Residue swaps in a minibinder against autoinducer 2-degrading protein

The target is the autoinducer 2-degrading protein from Spirochaetaceae.

Target sequence: MIAKPSQLSYRIGMEVRVVTICVKPEYYDQFEEVTAKNHAASLEEPGVVRFDVLKDEQNPGVYALYEMYRDSGAILAHKESRHYKAWRDQVEPMMEHPRHGMDFTLLYPEKTGKD

Starting minibinder: MSEKAELLKIFLRLSKRYSDLEKELKEKGEDVSDNRDATMLFHQYFQARMKFYKSVGDDDYKEAMRENREENEEKQ

Folding the sequences together gives this model.
């Protein structure tokens, strides 16, 4: 009978970034359209666990990206991708000021659905 | 100066300070997301933006941003 491997030894810290973006009023629709393409492409990356695009209901033009990565190497791979660079170059002129990211370590759930 | 005008002034001043700090950090090869002062300034800017927006509403917010853009273009 083969013993089951320990699952505790396989847990790695998922990295979460929350990016706040304030968009100029004349670009709301364009920002959403361009960002939808980056969202779809980002979900094809093996290191991207989640990539949610959120719109603030109380503050028009305020968006958040909730990005969950397998590790820091996955973040680097995302930033080197063609879809990220295309998104960045298109949306930076639409922003009221540079976007701001906050980094988190995932506490819960303790496991993701992605092996 | 009216309350709305004061809120706009604070908002735009903080926006400029945050953008200037980002440029300074970028020249040093640093990111605003890794800088404590930049994070604090962003939160102050964001609070000022929300206060101004709530005081004037959507139409006046958009007009103020349009007017500010036109003034900056005239200075160029």
């Amino acid at each position: 009978m083969i013993a089951k491997p320990s699952q505790l030894s396989y847990r790695i810290g998922m990295e979460v970034r929350v990016v706040t973006i304030c968009v100029k009023p004349e670009y709301y629709d364009q920002f959403e359209e361009v960002t939808a393409k980056n969202h779809a492409a980002s979900l094809e990356e093996p290191g991207v666990v989640r990539f949610d695009v959120l719109k603030d209901e109380q503050n028009p033009g305020v968006y958040a990206l909730y990005e969950m990565y397998r590790d820091s190497g996955a973040i680097l791979a995302h930033k080197e991708s063609r879809h990220y660079k295309a998104w960045r170059d298109q949306v930076e002129p639409m922003m009221e000021h540079p976007r701001h990211g906050m980094d988190f370590t995932l506490l819960y759930p303790e496991k993701t659905g992605k092996d | 100066m009216s309350e709305k005008a004061e809120l706009l002034k604070i908002f735009l001043r903080l926006s400029k300070r945050y953008s200037d700090l980002e440029k300074e950090l970028k020249e040093k090869g640093e990111d605003v997301s890794d800088n404590r002062d930049a994070t604090m300034l962003f939160h102050q800017y964001f609070q000022a933006r929300m206060k101004f927006y709530k005081s004037v509403g959507d139409d006046d917010y958009k007009e103020a941003m349009r007017e500010n853009r036109e003034e900056n273009e005239e200075k160029q």

Every structure and effect on binding reported here comes from computation, not experiment.

The first trial applies p.Arg66Lys to the template, meaning the best binder so far, initially the starting design. Arg66, in helix 3, has no persistent target contact. The swap seems to leave predicted complex formation about unchanged. Lysine keeps the positive charge and likewise finds no partner.

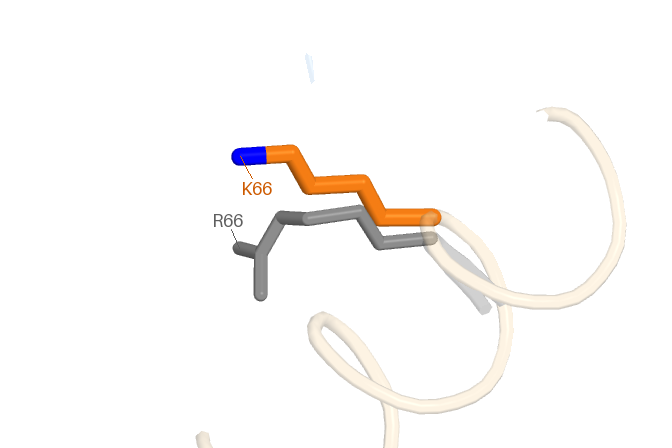
The p.Arg66Lys site, with the old side chain gray and the new one orange; target residues, blue in other close-ups, are too distant to appear. In every panel, a dashed line is a polar contact in that particular model; the text goes by what most predictions agree on, which may be fewer bonds.

Trial 2, p.Arg69Asn, replaces a helix 3 arginine that forms a salt bridge with target Glu26. Carrying it, the binder is expected to bind much as the template does. Asparagine makes no lasting contact, suggesting that this bridge contributes little.

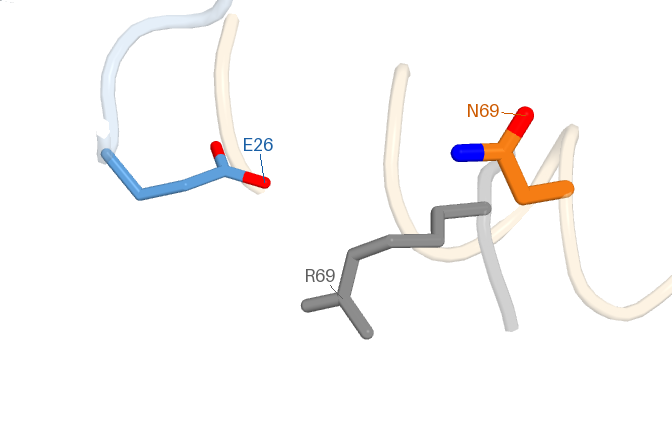
The p.Arg69Asn swap beside target Glu26.

Trial 3 tests p.Tyr61Phe in helix 3, where the tyrosine rests against target Pro25 and hydrogen-bonds to target Glu96. Compared with the template, the swap is predicted to roughly preserve affinity. Phenylalanine only grazes Glu96, while binder Phe46 gains contact with target Asn59. The hydroxyl appears dispensable.

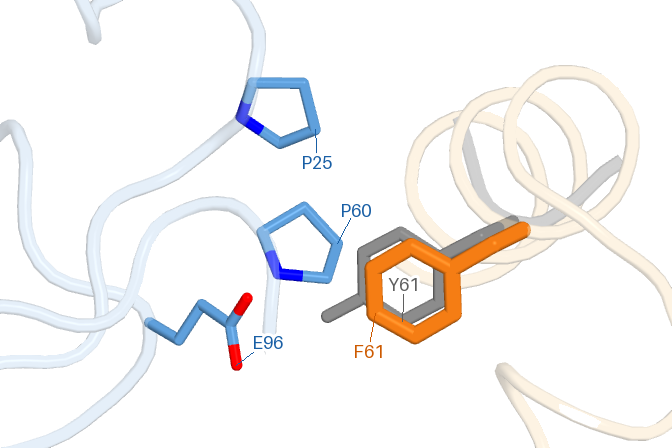
The p.Tyr61Phe swap with target Pro25, Pro60 and Glu96.

Trial 4 assesses p.Glu70Lys, at a helix 3 position without a regular target partner. The modelled binder performs like the template. Lysine also stays clear of the target, which may be why the charge reversal is tolerated.

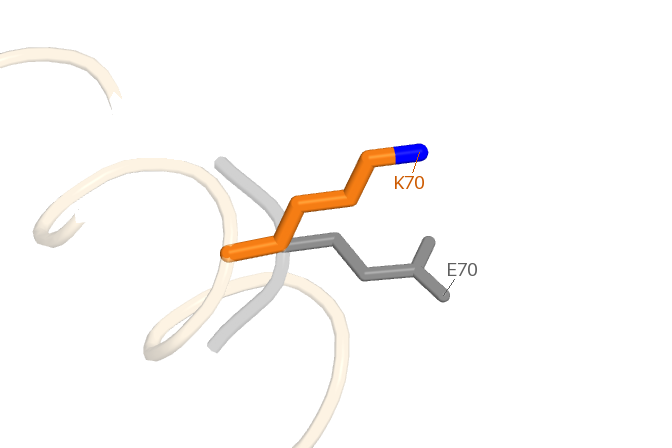
The p.Glu70Lys site, with no target residue near enough to draw.

In trial 5, p.Val32Leu enlarges a loop residue that brushes target Arg99 and His100. Relative to the template, predicted complex formation seems essentially unaffected. Leucine lightly touches target Pro98 and Arg99, and binder Ser33 loses its hydrogen bond to the target Gly101 backbone, apparently at little net cost.

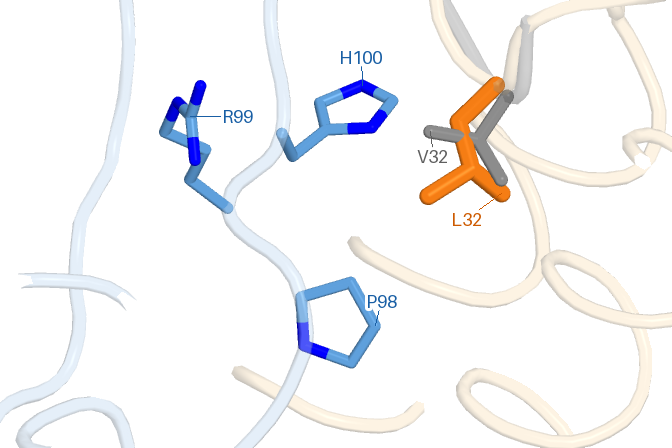
The p.Val32Leu swap near target Pro98, Arg99 and His100.

Trial 6 introduces p.Arg49Ser in helix 2. The arginine lies against target Cys22, hydrogen-bonds to the backbone of target Pro60 and forms a salt bridge with target Glu96. With serine, the binder is expected to bind far more weakly than the template. No reliable bound structure emerges. Serine, short and uncharged, presumably cannot span these partners.

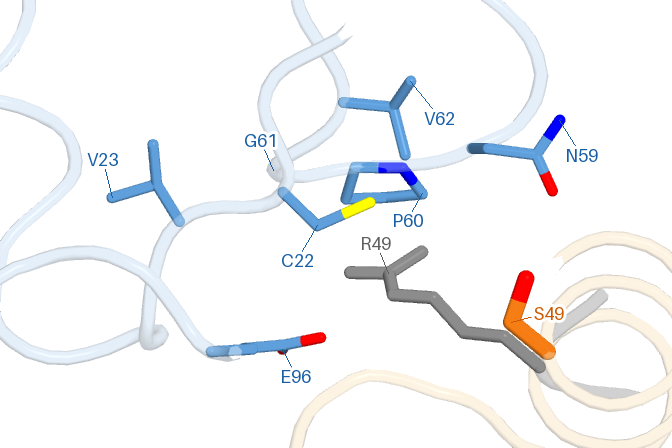
The p.Arg49Ser variant overlaid on the earlier pose, with target residues including Cys22, Pro60 and Glu96.

Trial 7 pairs p.Phe11Ile in helix 1 with p.Tyr45Gln in helix 2. Phe11 has no consistent target contact, whereas Tyr45 packs against and hydrogen-bonds to target His97. The pair is predicted to reduce affinity greatly compared with the template. The variant cannot be placed with confidence. Losing the ring against His97 is a plausible cause, but replacing Phe11 could also disturb the binder's fold, and the effects cannot be separated.

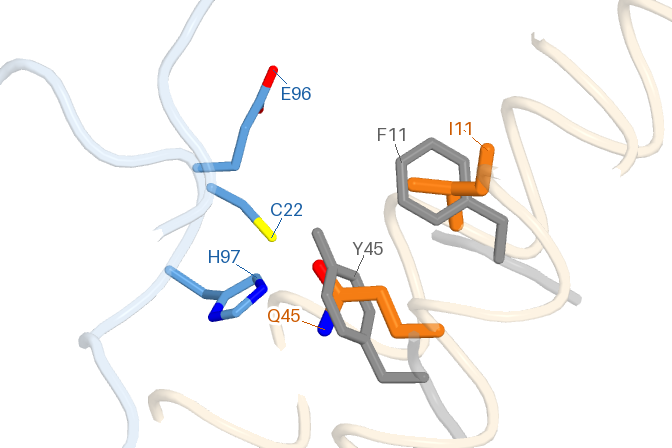
The p.Tyr45Gln and p.Phe11Ile swaps with target Cys22, Glu96 and His97.

Trial 8 combines p.Arg49Ala and p.Lys62Glu. Arg49 engages target Cys22, Pro60 and Glu96, and Lys62, in helix 3, leans on target Pro25. The modelled binder underperforms the template by a wide margin, and its position on the target is uncertain. Given the serine result, losing the arginine may suffice, though the charge reversal could contribute.

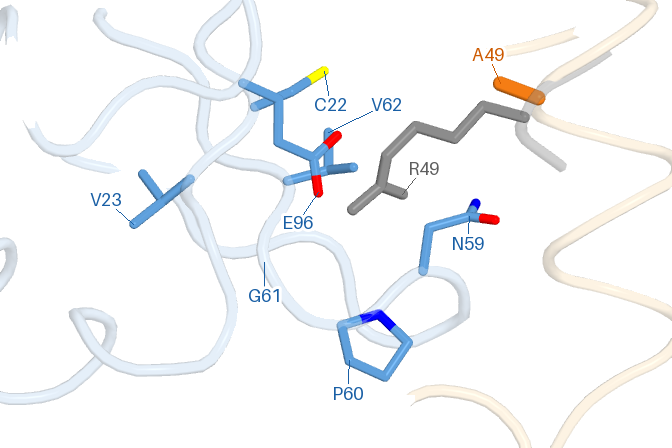
The p.Arg49Ala swap overlaid on the earlier pose, near target Cys22, Pro60 and Glu96.

Trial 9 makes p.Ser15Gly in helix 1 and p.Val32His in the loop. Ser15 just reaches target His97, and Val32 skims target Arg99 and His100. Relative to the template, the pair seems to strongly favor predicted complex formation, and both swaps are carried forward. The Gly15 backbone hydrogen-bonds to His97, while His32 has no stable partner. Binder Ser33 gains a hydrogen bond to target Arg17, and binder Tyr45 gains packing against target Cys22. Removing the serine side chain may let His97 approach the helix, but neither swap can be credited alone.

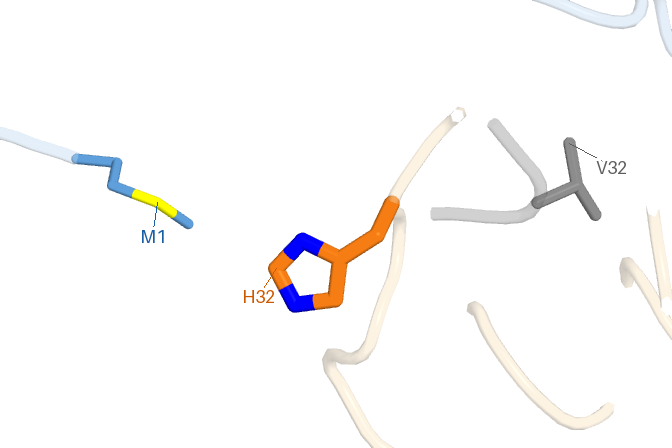
The p.Val32His swap and target Met1, with the old binder overlaid on the new pose.

Trial 10 tests p.Arg49Tyr. In this template, the arginine contacts target Cys22 and hydrogen-bonds to the target Pro60 backbone. Carrying tyrosine, the binder is predicted to be much weaker than the template. It adopts no dependable pose, suggesting that a bulky, neutral ring cannot stand in for a flexible, positively charged hydrogen-bond donor.

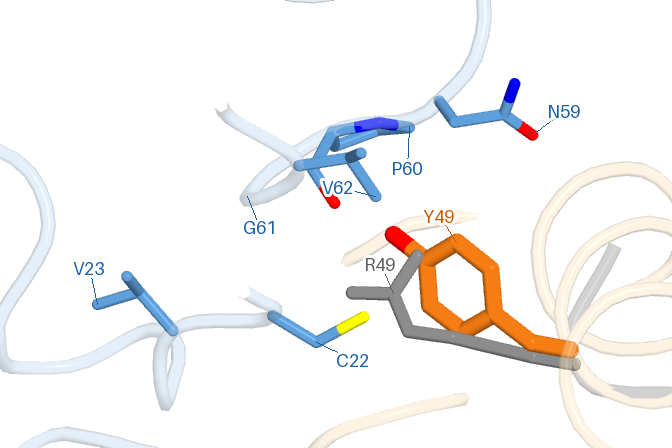
The p.Arg49Tyr variant overlaid on the earlier pose, near target Cys22, Pro60 and Val62.

In trial 11, p.Asp58Thr alters a helix 3 residue with no sustained target contact. The swap is predicted to enhance affinity over the template and is retained. Threonine makes marginal contact with target Pro60. Meanwhile, binder Ser33 loses its bond to target Arg17 and its packing against target Gly101, and binder Met65 stops packing against target Glu96. These contacts do not explain the gain.

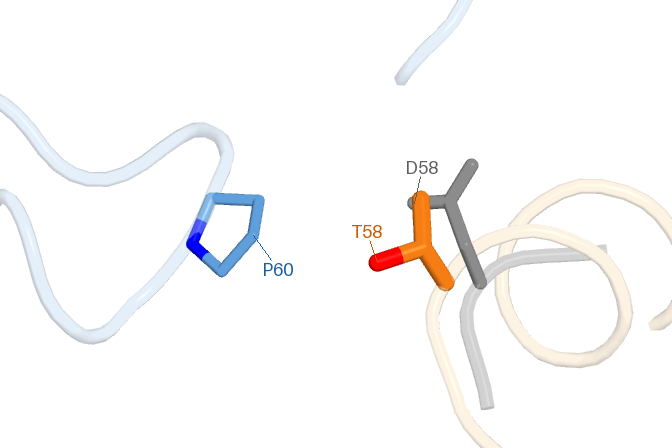
The p.Asp58Thr swap beside target Pro60.

Trial 12 assesses p.Lys16Leu with p.Glu22Arg, both in helix 1. Lys16 grazes target His97, and Glu22 rests on target Pro98. The modelled binder falls far short of the template. Leu16 has no lasting contact, while Arg22 stays against Pro98 and hydrogen-bonds to the target Arg99 backbone. Binder Tyr18 loses its bonds to the backbones of Pro98 and Arg99, and binder Arg49 no longer packs against target Cys22. Arg22 may compete with Tyr18, although neither swap is tested alone.

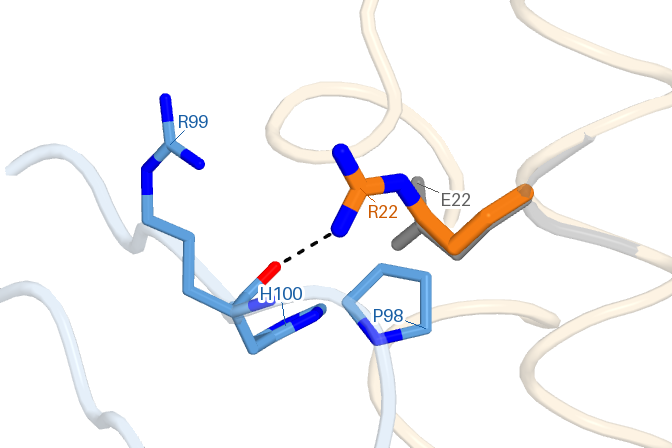
The p.Glu22Arg swap with target Pro98, Arg99 and His100.

Trial 13 introduces p.Arg49Asn, where the template's arginine contacts target Cys22 and Pro60 and again forms a salt bridge with target Glu96. The swap seems to strongly disfavor predicted complex formation. No trustworthy pose results. Asparagine can donate hydrogen bonds but, like the other replacements, probably lacks the necessary combination of reach and charge.

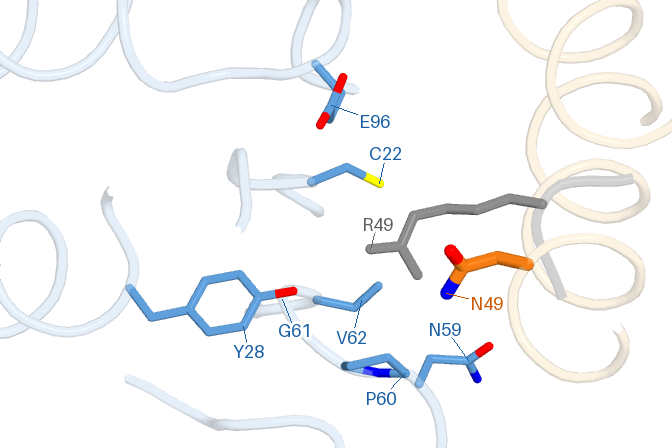
The p.Arg49Asn swap among target residues including Cys22, Tyr28, Pro60 and Glu96.

Trial 14 joins p.Lys16Gln to p.Phe42Tyr. Lys16 lightly touches target His97, and Phe42, in helix 2, sits against target Thr20 and His100. Carrying both, the binder is expected to bind about as well as the template, which stays unchanged. Gln16 still brushes His97, and Tyr42 keeps the ring's packing while adding a hydrogen bond to the Thr20 backbone. Binder Tyr18 now meets His100, and binder His32 bonds to the target Arg99 backbone. The cost of removing water from these polar groups may offset the added bonds.

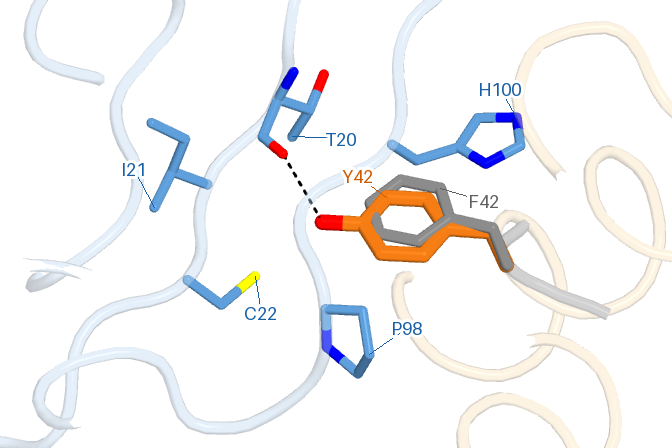
The p.Phe42Tyr swap with target residues including Thr20 and His100.

In trial 15, p.Met50Ile changes a helix 2 residue lying against target Asn59. Compared with the template, it is predicted to enhance affinity, and it is kept. Isoleucine maintains that contact, while binder Thr39 and Tyr61 gain packing against target His100 and Glu96, respectively. The less flexible, branched side chain may help seat the helices.

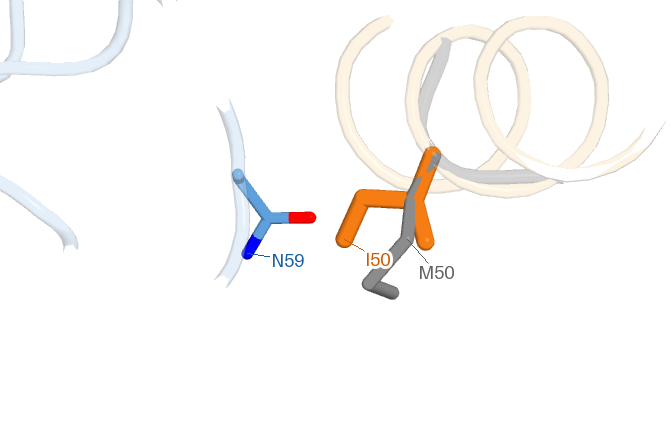
The p.Met50Ile swap beside target Asn59.

Trial 16 assesses p.Ser33Asp in the loop, where the serine now hydrogen-bonds to target Asp103. The modelled binder outperforms the template and replaces it. Asp33 forms a salt bridge with target Arg17, packs against target Gly101 and hydrogen-bonds to its backbone. Binder Asp31 also no longer lies close to the like-charged target Asp103. Better charge matching probably explains the gain.

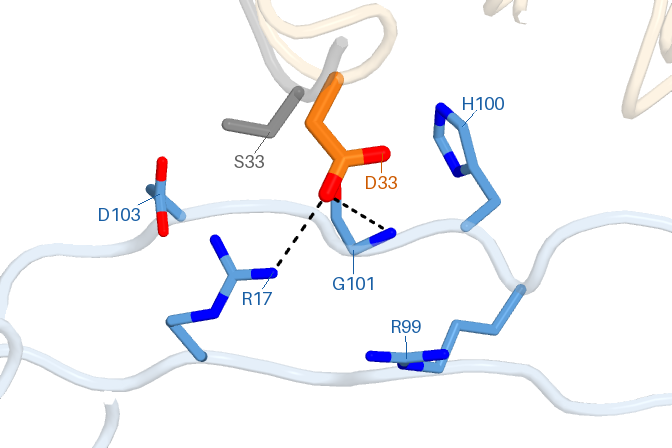
The p.Ser33Asp swap with target residues including Arg17, Gly101 and Asp103.

The best design carries p.Ser15Gly, p.Val32His, p.Ser33Asp, p.Met50Ile and p.Asp58Thr. It is predicted to bind far better than the starting design, with a confidently modelled interface.

Final sequence: MSEKAELLKIFLRLGKRYSDLEKELKEKGEDHDDNRDATMLFHQYFQARIKFYKSVGTDDYKEAMRENREENEEKQ

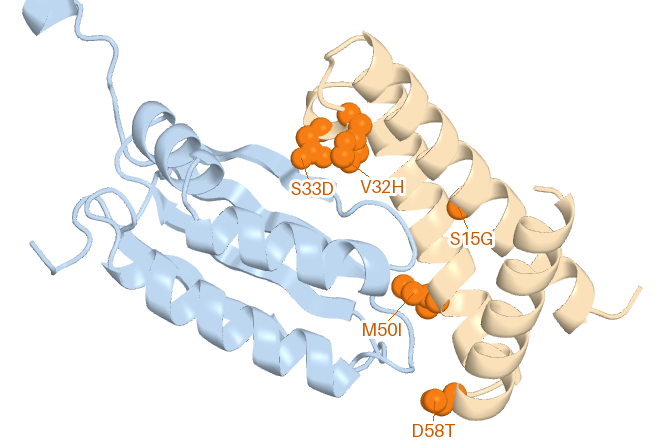
The final complex, with the target pale blue, the binder pale orange and side chains that differ from the start as orange spheres.

Above all, the predictions favor arginine at binder position 49, reaching target Cys22, Pro60 and Glu96. Aromatic binder residues supply much of the surrounding packing: Tyr18 on target His97 and Pro98, Phe42 on target Thr20 and His100, Tyr45 on target Cys22 and His97, Phe46 on target Cys22 and Val62, and Tyr53 on target Pro60. None of these is varied alone, so their importance is inferred mainly from structure. Also favored in the binder are aspartate at 33 facing target Arg17, isoleucine at 50 and threonine at 58 beside the target's Asn59–Pro60 loop, and glycine at 15 near target His97, tested only together with histidine at 32.

The swaps tried at binder positions 61, 66, 69 and 70 make little predicted difference, and an added hydrogen bond does not necessarily help. The predictions argue against replacing binder Arg49, and against the pairs p.Phe11Ile with p.Tyr45Gln and p.Lys16Leu with p.Glu22Arg.